Fitting a nanobody to the loops of an RNA polymerase

A binding site made mostly of loops poses an awkward chemical problem. This one mixes greasy and aromatic side chains with charged groups and exposed backbone, and a binder has to cover the greasy parts without stranding a charge or a hydrogen-bonding group away from water. The target is a DNA-directed RNA polymerase from a viral metagenome, possibly just one domain of it, and the binder is a nanobody. All the structures and binding effects described here are computed, not measured.

Target sequence: MDLHPEVKPIFRNEVNDALKQPRITMPFFTKYEFVVLMSARAQQIAEGSKPLVSLDGLRTSDPRFLDRVVRREIEQRKLPYLIRRQLPSGLSEYWSAQELELIW

Starting nanobody: QVQLQESGGGLVQAGGSLRLSCAASGSISSKAVRTWYRQAPGKQREWVATMFSSGKIRYASSVEGRFTLSRDNAKNTVYLQMNSLKPEDTAVYYCNLFDDPYQYWGQGTQVTVSS

In silico complex, binder last:
């Protein structure tokens, strides 16, 4: 896939319309989408954003601590990001991050 | 190599039921993802349902509540039970297997729902 997946804020009414369309792609994150989402969210938390999940069982001394927090946020469907997939036709297909399964 | 074979399609009256099968042959990892798509004449292919390796299942909103995905691991087969069928469900149904980095497709099975 030679697309440029994007994670960006959109207005609520645009989200509703985009999410009603029939889908032709798969209902799970691509590797690229997962890496981009992980990096963006971990940076937000590092800059002071509050985690949206319980941190029970996670150790702050772990060098992968932020990655583990964000993975939990994705698995618990807490992140309100929109994933855009540009199709070969030039049209875009949109998924909420909360609709996508994590398979890595 | 993995080969997929769909079966169970046919002609049925609206309100009726069919069960599609997708048998896989060959070596498949425990992480494989099994998906059904469908394509009506002159239309773009549409995602229908996916079974993840965890056992979790996702359905397209147009079929949720009417279609049920299940599997028989001993036979390497997934099933799509289609209830309360509508003429809009008429399509060729394709099964797909994603076993990163490989993707496999069946040849499709025709489902026709008459009014």
């Amino acid at each position: 896939m030679d697309l440029h997946p994007e994670v960006k804020p959109i207005f609520r009414n645009e989200v509703n319309d985009a999410l009603k369309q029939p889908r032709i792609t798969m209902p799970f994150f691509t590797k690229y989408e997962f890496v981009v989402l992980m990096s963006a969210r971990a940076q937000q938390i590092a800059e002071g954003s509050k985690p949206l999940v319980s941190l029970d069982g996670l150790r702050t001394s772990d060098p992968r601590f932020l990655d583990r927090v964000v993975r939990r946020e994705i698995e618990q469907r807490k992140l309100p990001y929109l994933i855009r997939r540009q199709l070969p036709s030039g049209l875009s297909e949109y998924w909420s991050a909360q609709e996508l399964e994590l398979i890595w | 190599q993995v080969q997929l074979q769909e079966s169970g399609g046919g002609l049925v009256q609206a309100g009726g039921s069919l069960r599609l099968s997708c048998a896989a042959s060959g070596s498949i990892s425990s992480k494989a993802v099994r998906t059904w798509y469908r394509q009506a004449p002159g239309k773009q292919r549409e995602w229908v349902a996916t079974m993840f390796s965890s056992g979790k299942i996702r359905y397209a909103s147009s079929v949720e509540g009417r279609f049920t995905l299940s599997r028989d691991n001993a036979k390497n087969t997934v099933y799509l039970q289609m209830n309360s069928l509508k003429p809009e469900d008429t399509a060729v149904y394709y099964c797909n297997l994603f076993d990163d980095p490989y993707q496999y497709w069946g040849q499709g099975t025709q489902v026709t729902v008459s009014s």

Residues are numbered sequentially along each chain, without an antibody numbering scheme. In the starting model, the nanobody's three CDR loops gather around target Met26, Pro27, Phe28 and Ile103, while its framework lies along target Arg23 and Ile24. Each mutant is made from the best design so far and compared with it.

The first mutant combines T35I, F98V and Q103E. Thr35 in CDR1 has no steady target contact, while in CDR3 Phe98 packs against target Phe28 and Ile103, and Gln103 against target Met26. Computed binding goes down sharply, and no reliable pose emerges. The blame cannot be divided among the three changes, and the starting design stays.

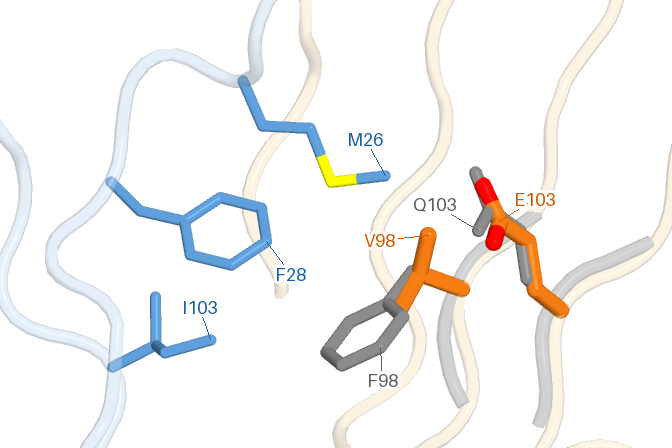
F98V and Q103E near target Met26, Phe28 and Ile103, with old side chains in gray, new ones in orange and target residues in blue. Dashes in these pictures mark polar contacts in a single prediction; only those that persist from model to model count as bonds in the text.

Next comes Q103E alone, which puts a negative charge where the glutamine touches target Met26. This mutant is predicted to bind more tightly and becomes the best design so far. Glu103 itself has no steady partner, but the framework settles differently. The backbone hydrogen bond of nanobody Trp47 moves from target Arg23 to Ile24, Trp47 trades target Trp95 for Thr25, and nanobody Glu46 meets target Ile24, while nanobody Thr50 leaves target Pro27. The benefit may therefore be indirect.

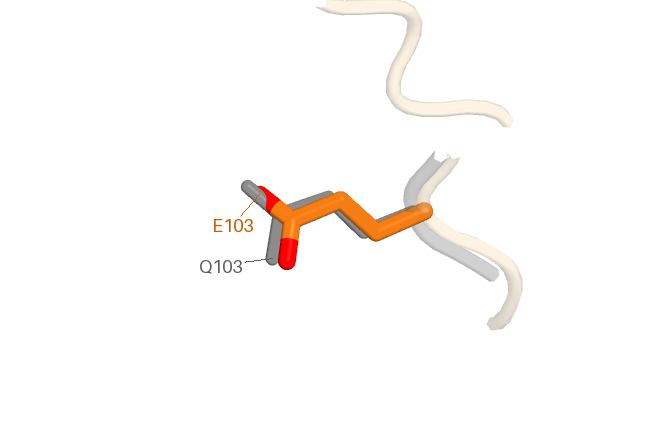
Q103E, with no target residue close enough to be drawn.

With Glu103 carried forward, T35I, K56S and D100A are tried together. Thr35 now grazes target Phe28, and Asp100 in CDR3 grazes target Ile103 and Trp104. Lys56 in CDR2 forms a salt bridge with target Glu101 but also sits near the like charge of target Arg77. The modelled interaction gets weaker. Ile35 packs on target Phe28 and Ala100 on target Trp104, but Ser56 has no steady contact and the framework loses its hold on target Ile24. Those losses may outweigh the new packing.

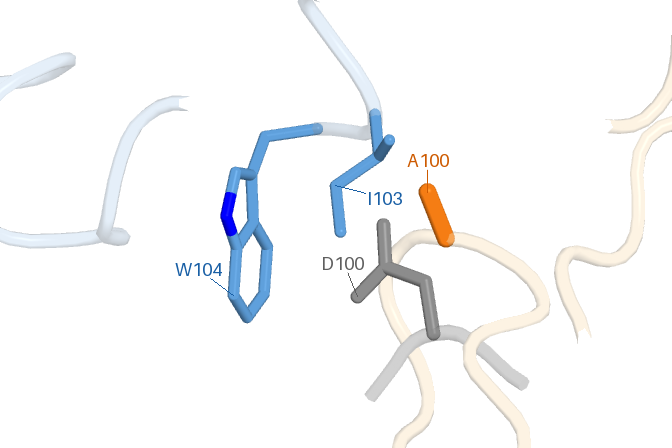
D100A beside target Ile103 and Trp104.

Another mutant joins T35N, R58G and D100M. Thr35 and Asp100 touch the target only lightly, whereas Arg58 in CDR2 lies against target Pro27 and hydrogen bonds to the backbone of target Glu99. It scores far below the best design so far, with no dependable pose to show which change is responsible.

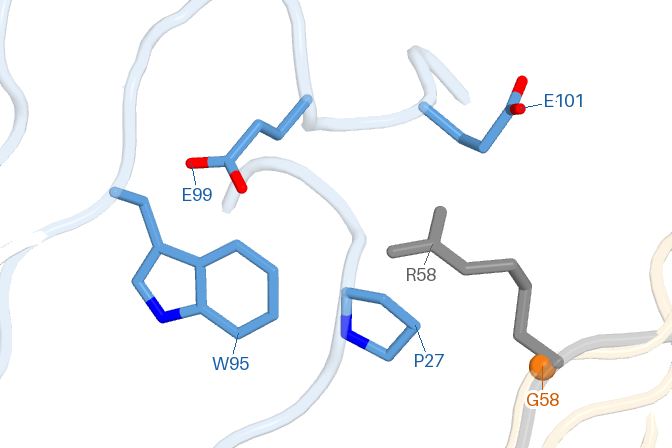
R58G near target Pro27, Trp95, Glu99 and Glu101.

K56S on its own removes the lysine that lies close to both target Glu101 and Arg77. Computed binding is about the same, and Lys56 stays. Ser56 makes no steady contact, so the salt bridge seems to be worth little, perhaps because repulsion from the target's arginine offsets it.

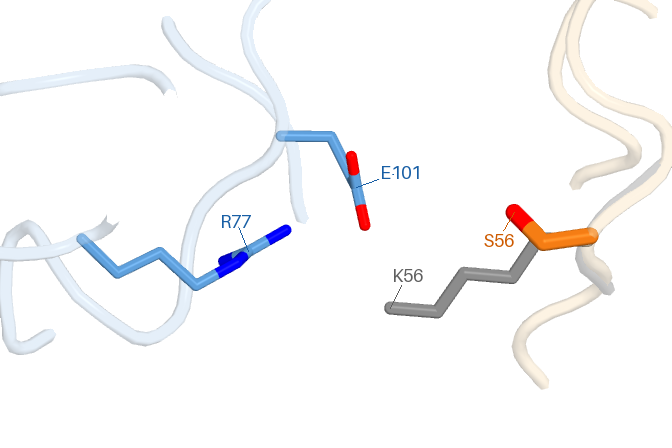
K56S near target Arg77 and Glu101.

V33L lengthens a CDR1 side chain that packs against target Ile103. The change is computed to be strongly unfavorable, and the model finds no convincing placement for the nanobody. Leucine is just as greasy as valine, so the likely trouble is its extra length or different branching.

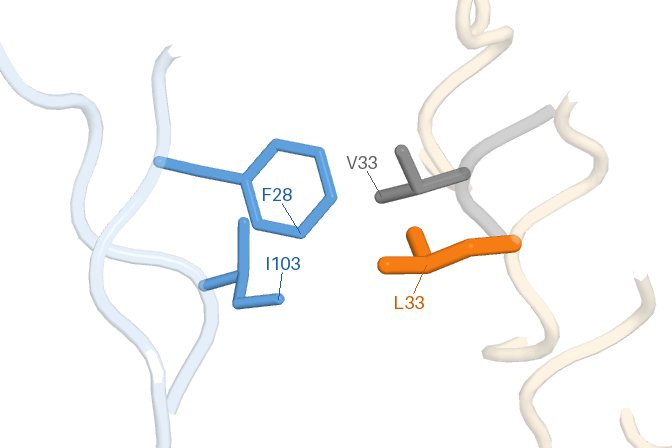
V33L beside target Phe28 and Ile103.

R58G alone strips away the side chain that reaches target Pro27 and the backbone of target Glu99. Computed binding goes down. Gly58 has no steady contact, and the cost could come from the uncovered proline, the missing hydrogen bond or a floppier backbone.

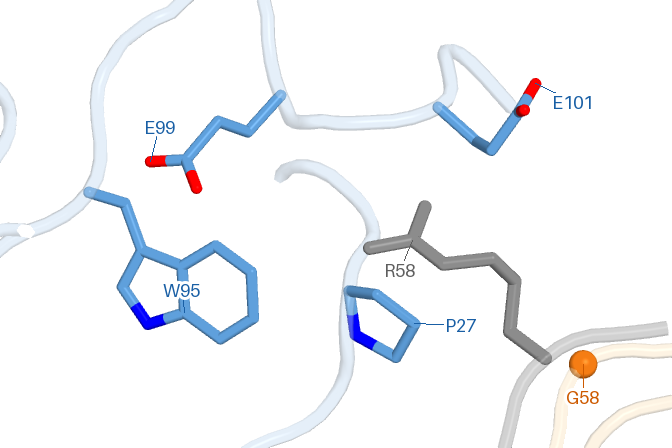
R58G with target Pro27, Trp95, Glu99 and Glu101 around it.

F52L replaces a CDR2 ring that rests on target Phe28, Glu101 and Ile103. This mutant is predicted to bind much more weakly. Leu52 keeps target Phe28 and Ile103 but misses Glu101, and nanobody Lys56 and Arg58 lose their packing on target Glu101 and Pro27, respectively. Nanobody Trp47 and Arg58 now touch target Phe28, and Asp100 gains a salt bridge with target Lys31, but these evidently do not substitute for a broad, flat ring.

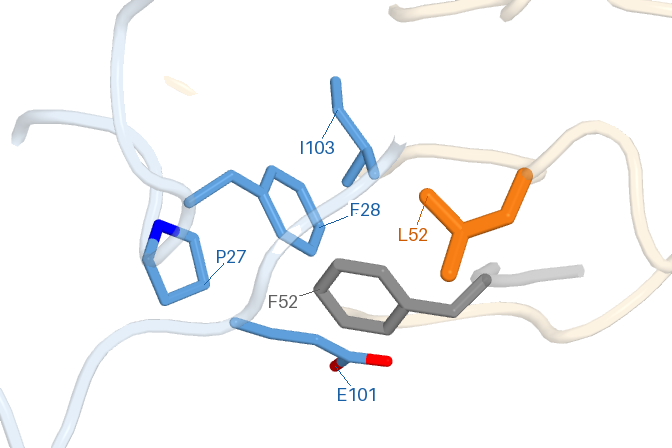
F52L among target Pro27, Phe28, Glu101 and Ile103.

R58F puts an aromatic ring in place of the arginine that contacts target Pro27 and Glu99. The modelled interaction gets much weaker, and no pose is trustworthy. Rings often stack well on proline, but this one may be too rigid for the space, and it cannot donate a hydrogen bond.

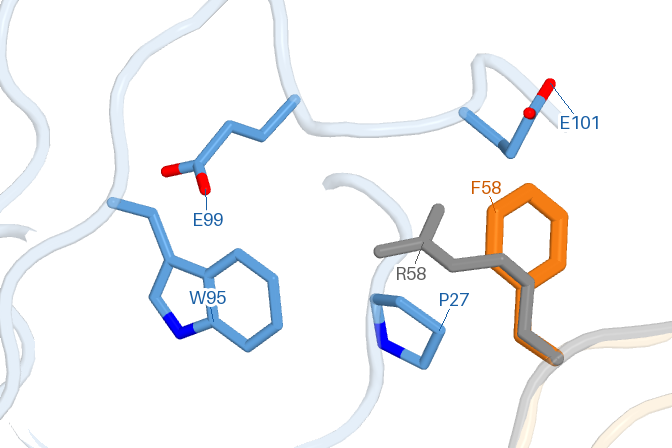
R58F near target Pro27, Trp95, Glu99 and Glu101.

V33F, K56E and R58H together alter the residues that meet target Ile103, Glu101 and Pro27, respectively. The mutant scores far below the best design so far and has no settled pose. Crowding at position 33, a negative charge facing target Glu101 and the ring at position 58 are all possible causes.

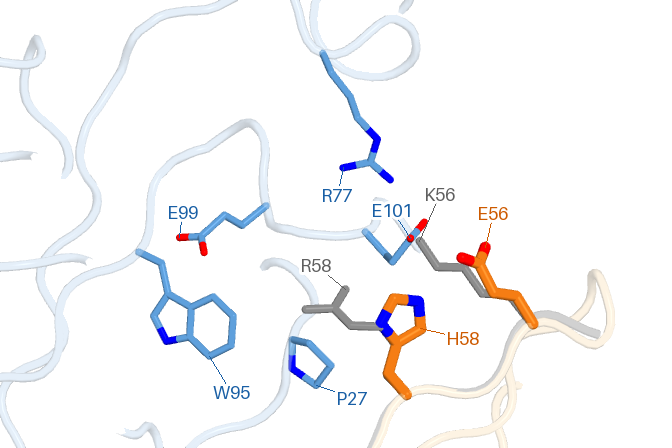
R58H and K56E near target Pro27, Arg77, Trp95, Glu99 and Glu101.

The next combination is T35I, F98V and D100A. Thr35 brushes target Phe28, Phe98 packs against target Ile103 and Trp104, and Asp100 skims the same pair. Computed binding goes up sharply, and all three changes join Glu103 in the new best design so far. Ile35 packs on target Phe28, Val98 keeps the contacts of the ring it replaces, and Ala100 lies against target Trp104. Nanobody Tyr37 reaches target Met26 and Glu103 reaches target Trp104, although the framework lets go of target Ile24.

This design differs from the very first mutant only by D100A, so alanine matters greatly alongside Ile35 and Val98. Plausibly it allows close packing on the target's tryptophan, where aspartate would have to shed water. Yet T35I and D100A were unfavorable together with Phe98 and Ser56, which suggests that the changes depend on one another.

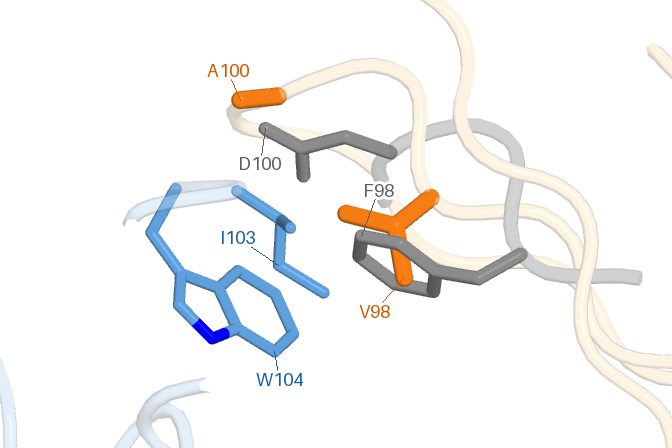
F98V and D100A beside target Ile103 and Trp104.

From this design, V33E, F52M and E103M are made together. Val33 touches target Ile103, Phe52 touches target Phe28, Glu101 and Ile103, and Glu103 touches target Trp104. The combination is computed to be highly unfavorable. The nanobody adopts a different pose, with Glu33 hydrogen bonded to target Thr60, Met52 grazing target Ser61, and Met103 against target Pro51, Leu55, Phe65 and Leu66. Adding a charge and removing a ring probably spoil the original greasy interface, though no single change is isolated.

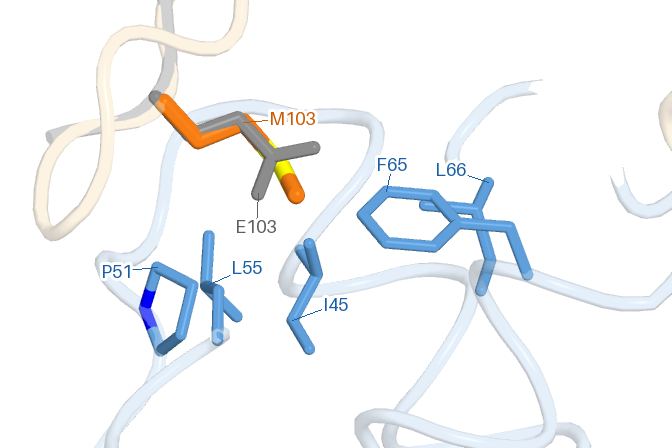
E103M among target Ile45, Pro51, Leu55, Phe65 and Leu66.

P101A changes a CDR3 proline that only just reaches target Lys31. Predicted binding drops a long way. Ala101 has no steady contact, nanobody Ala100 comes off target Trp104, and nanobody Tyr37 comes off target Met26. Proline restricts the backbone, so its likely role is to hold the loop in shape for other residues.

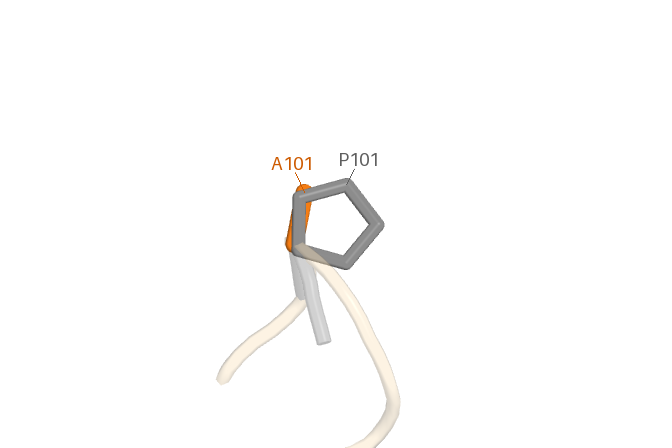
P101A, with no target residue near enough to appear.

R58Q shortens and neutralizes the arginine, whose contact in this design is with target Pro27. The modelled interaction is essentially unchanged, and Arg58 is kept. Gln58 packs on the same proline, suggesting that a flexible polar side chain is enough here and the positive charge is dispensable.

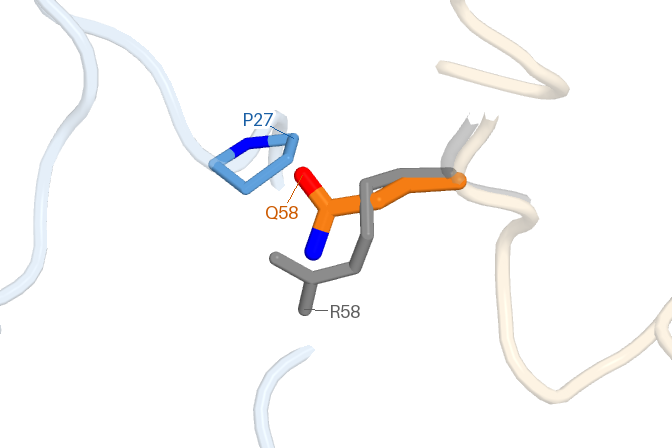
R58Q beside target Pro27.

F52A cuts the ring that lies on target Phe28, Glu101 and Ile103 down to a methyl group. Computed binding falls steeply, and no credible pose remains. Alanine presumably leaves a gap in the greasy center of the interface.

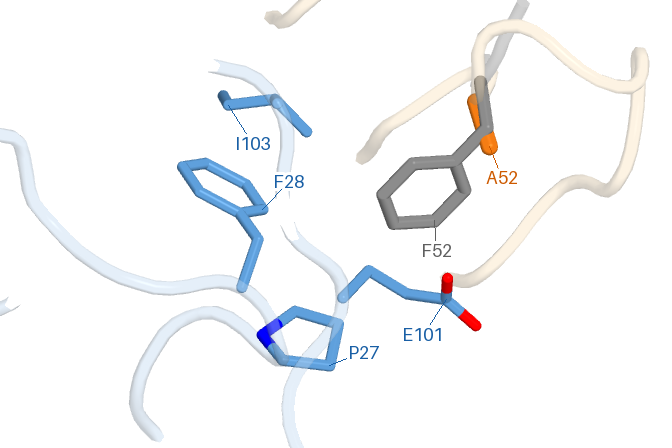
F52A near target Pro27, Phe28, Glu101 and Ile103.

T50E, F52G and R58S all fall in CDR2, where Thr50 and Phe52 share target Phe28 and Arg58 covers target Pro27. The mutant is predicted to bind far more weakly and cannot be placed with confidence. Losing the ring might suffice, given F52A, but the other changes could add to the cost.

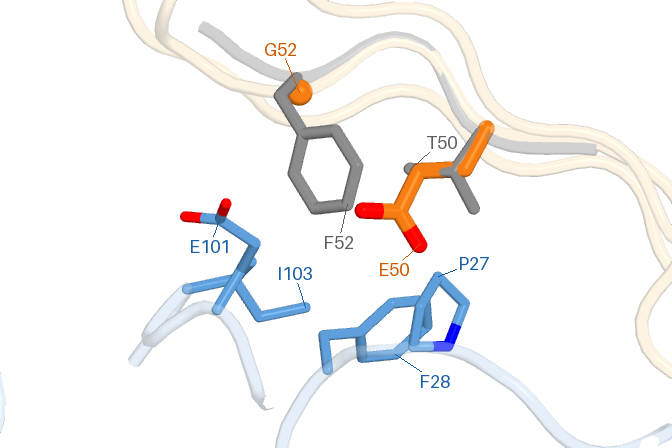
F52G and T50E near target Pro27, Phe28, Glu101 and Ile103.

F52W enlarges the ring facing target Phe28, Glu101 and Ile103. It scores below the best design so far. Trp52 keeps those contacts and adds a hydrogen bond to the backbone of target Leu102, but nanobody Tyr37 loses target Met26 and Lys56 comes near target Arg77. The larger ring seems to fit only by nudging the rest of the interface.

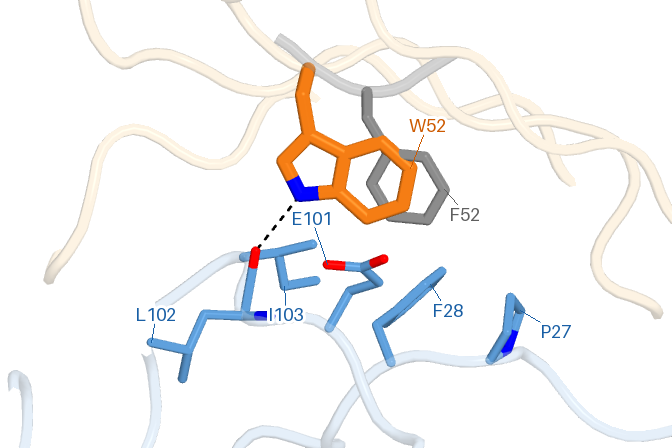
F52W among target Pro27, Phe28, Glu101, Leu102 and Ile103.

F52Y adds just a hydroxyl to that same ring on target Phe28, Glu101 and Ile103. The modelled interaction becomes far weaker, with no reliable pose. The hydroxyl may lack room or a partner, but the contacts do not explain why the bulkier tryptophan is better tolerated.

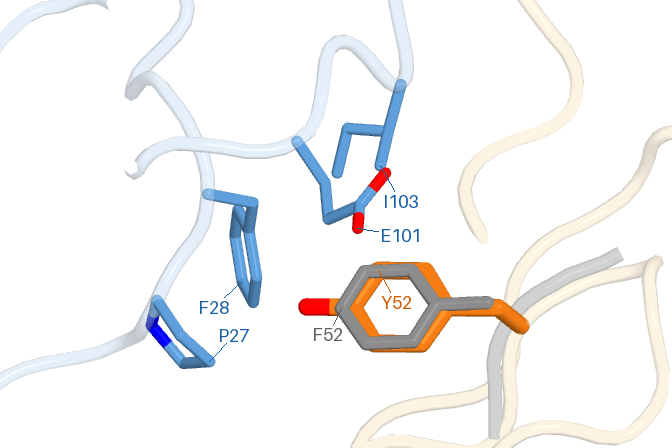
F52Y near target Pro27, Phe28, Glu101 and Ile103.

The best design overall carries T35I, F98V, D100A and Q103E. It is predicted to bind much more tightly than the starting nanobody, and its interface is modelled with confidence.

Final nanobody: QVQLQESGGGLVQAGGSLRLSCAASGSISSKAVRIWYRQAPGKQREWVATMFSSGKIRYASSVEGRFTLSRDNAKNTVYLQMNSLKPEDTAVYYCNLVDAPYEYWGQGTQVTVSS

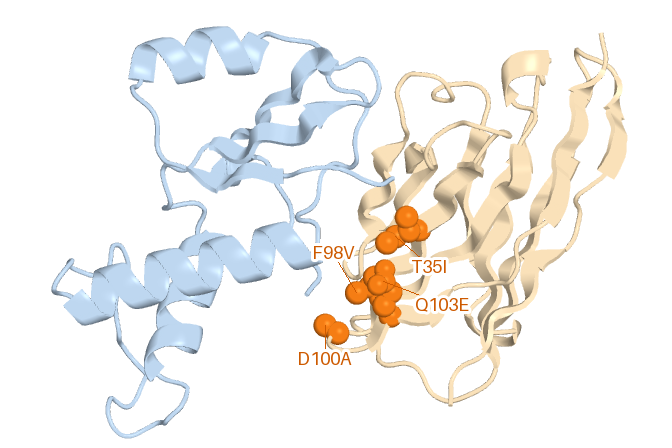
The whole final complex, with the target in pale blue, the nanobody in pale orange and the side chains that differ from the start as orange spheres.

The predictions favor a binder that covers target Phe28, Ile103 and Trp104 with closely fitted nonpolar side chains. On the nanobody, that means phenylalanine at 52, valine at 33, and Ile35, Val98 and Ala100 as a set, with Pro101 apparently shaping CDR3. Glutamate is preferred to glutamine at 103. Around this center, nanobody Thr50 touches target Phe28, and framework Tyr37 and Trp47 cover the target stretch from Thr25 to Pro27. Position 58 suits a flexible polar side chain, arginine or glutamine, against target Pro27, while the salt bridge from nanobody Lys56 to target Glu101 appears optional.

The same predictions argue against replacing Phe52, enlarging Val33, loosening Pro101, putting glycine or phenylalanine at 58, or keeping Asp100 alongside Ile35 and Val98. At this site, they favor a close nonpolar fit over an extra hydrogen bond or salt bridge.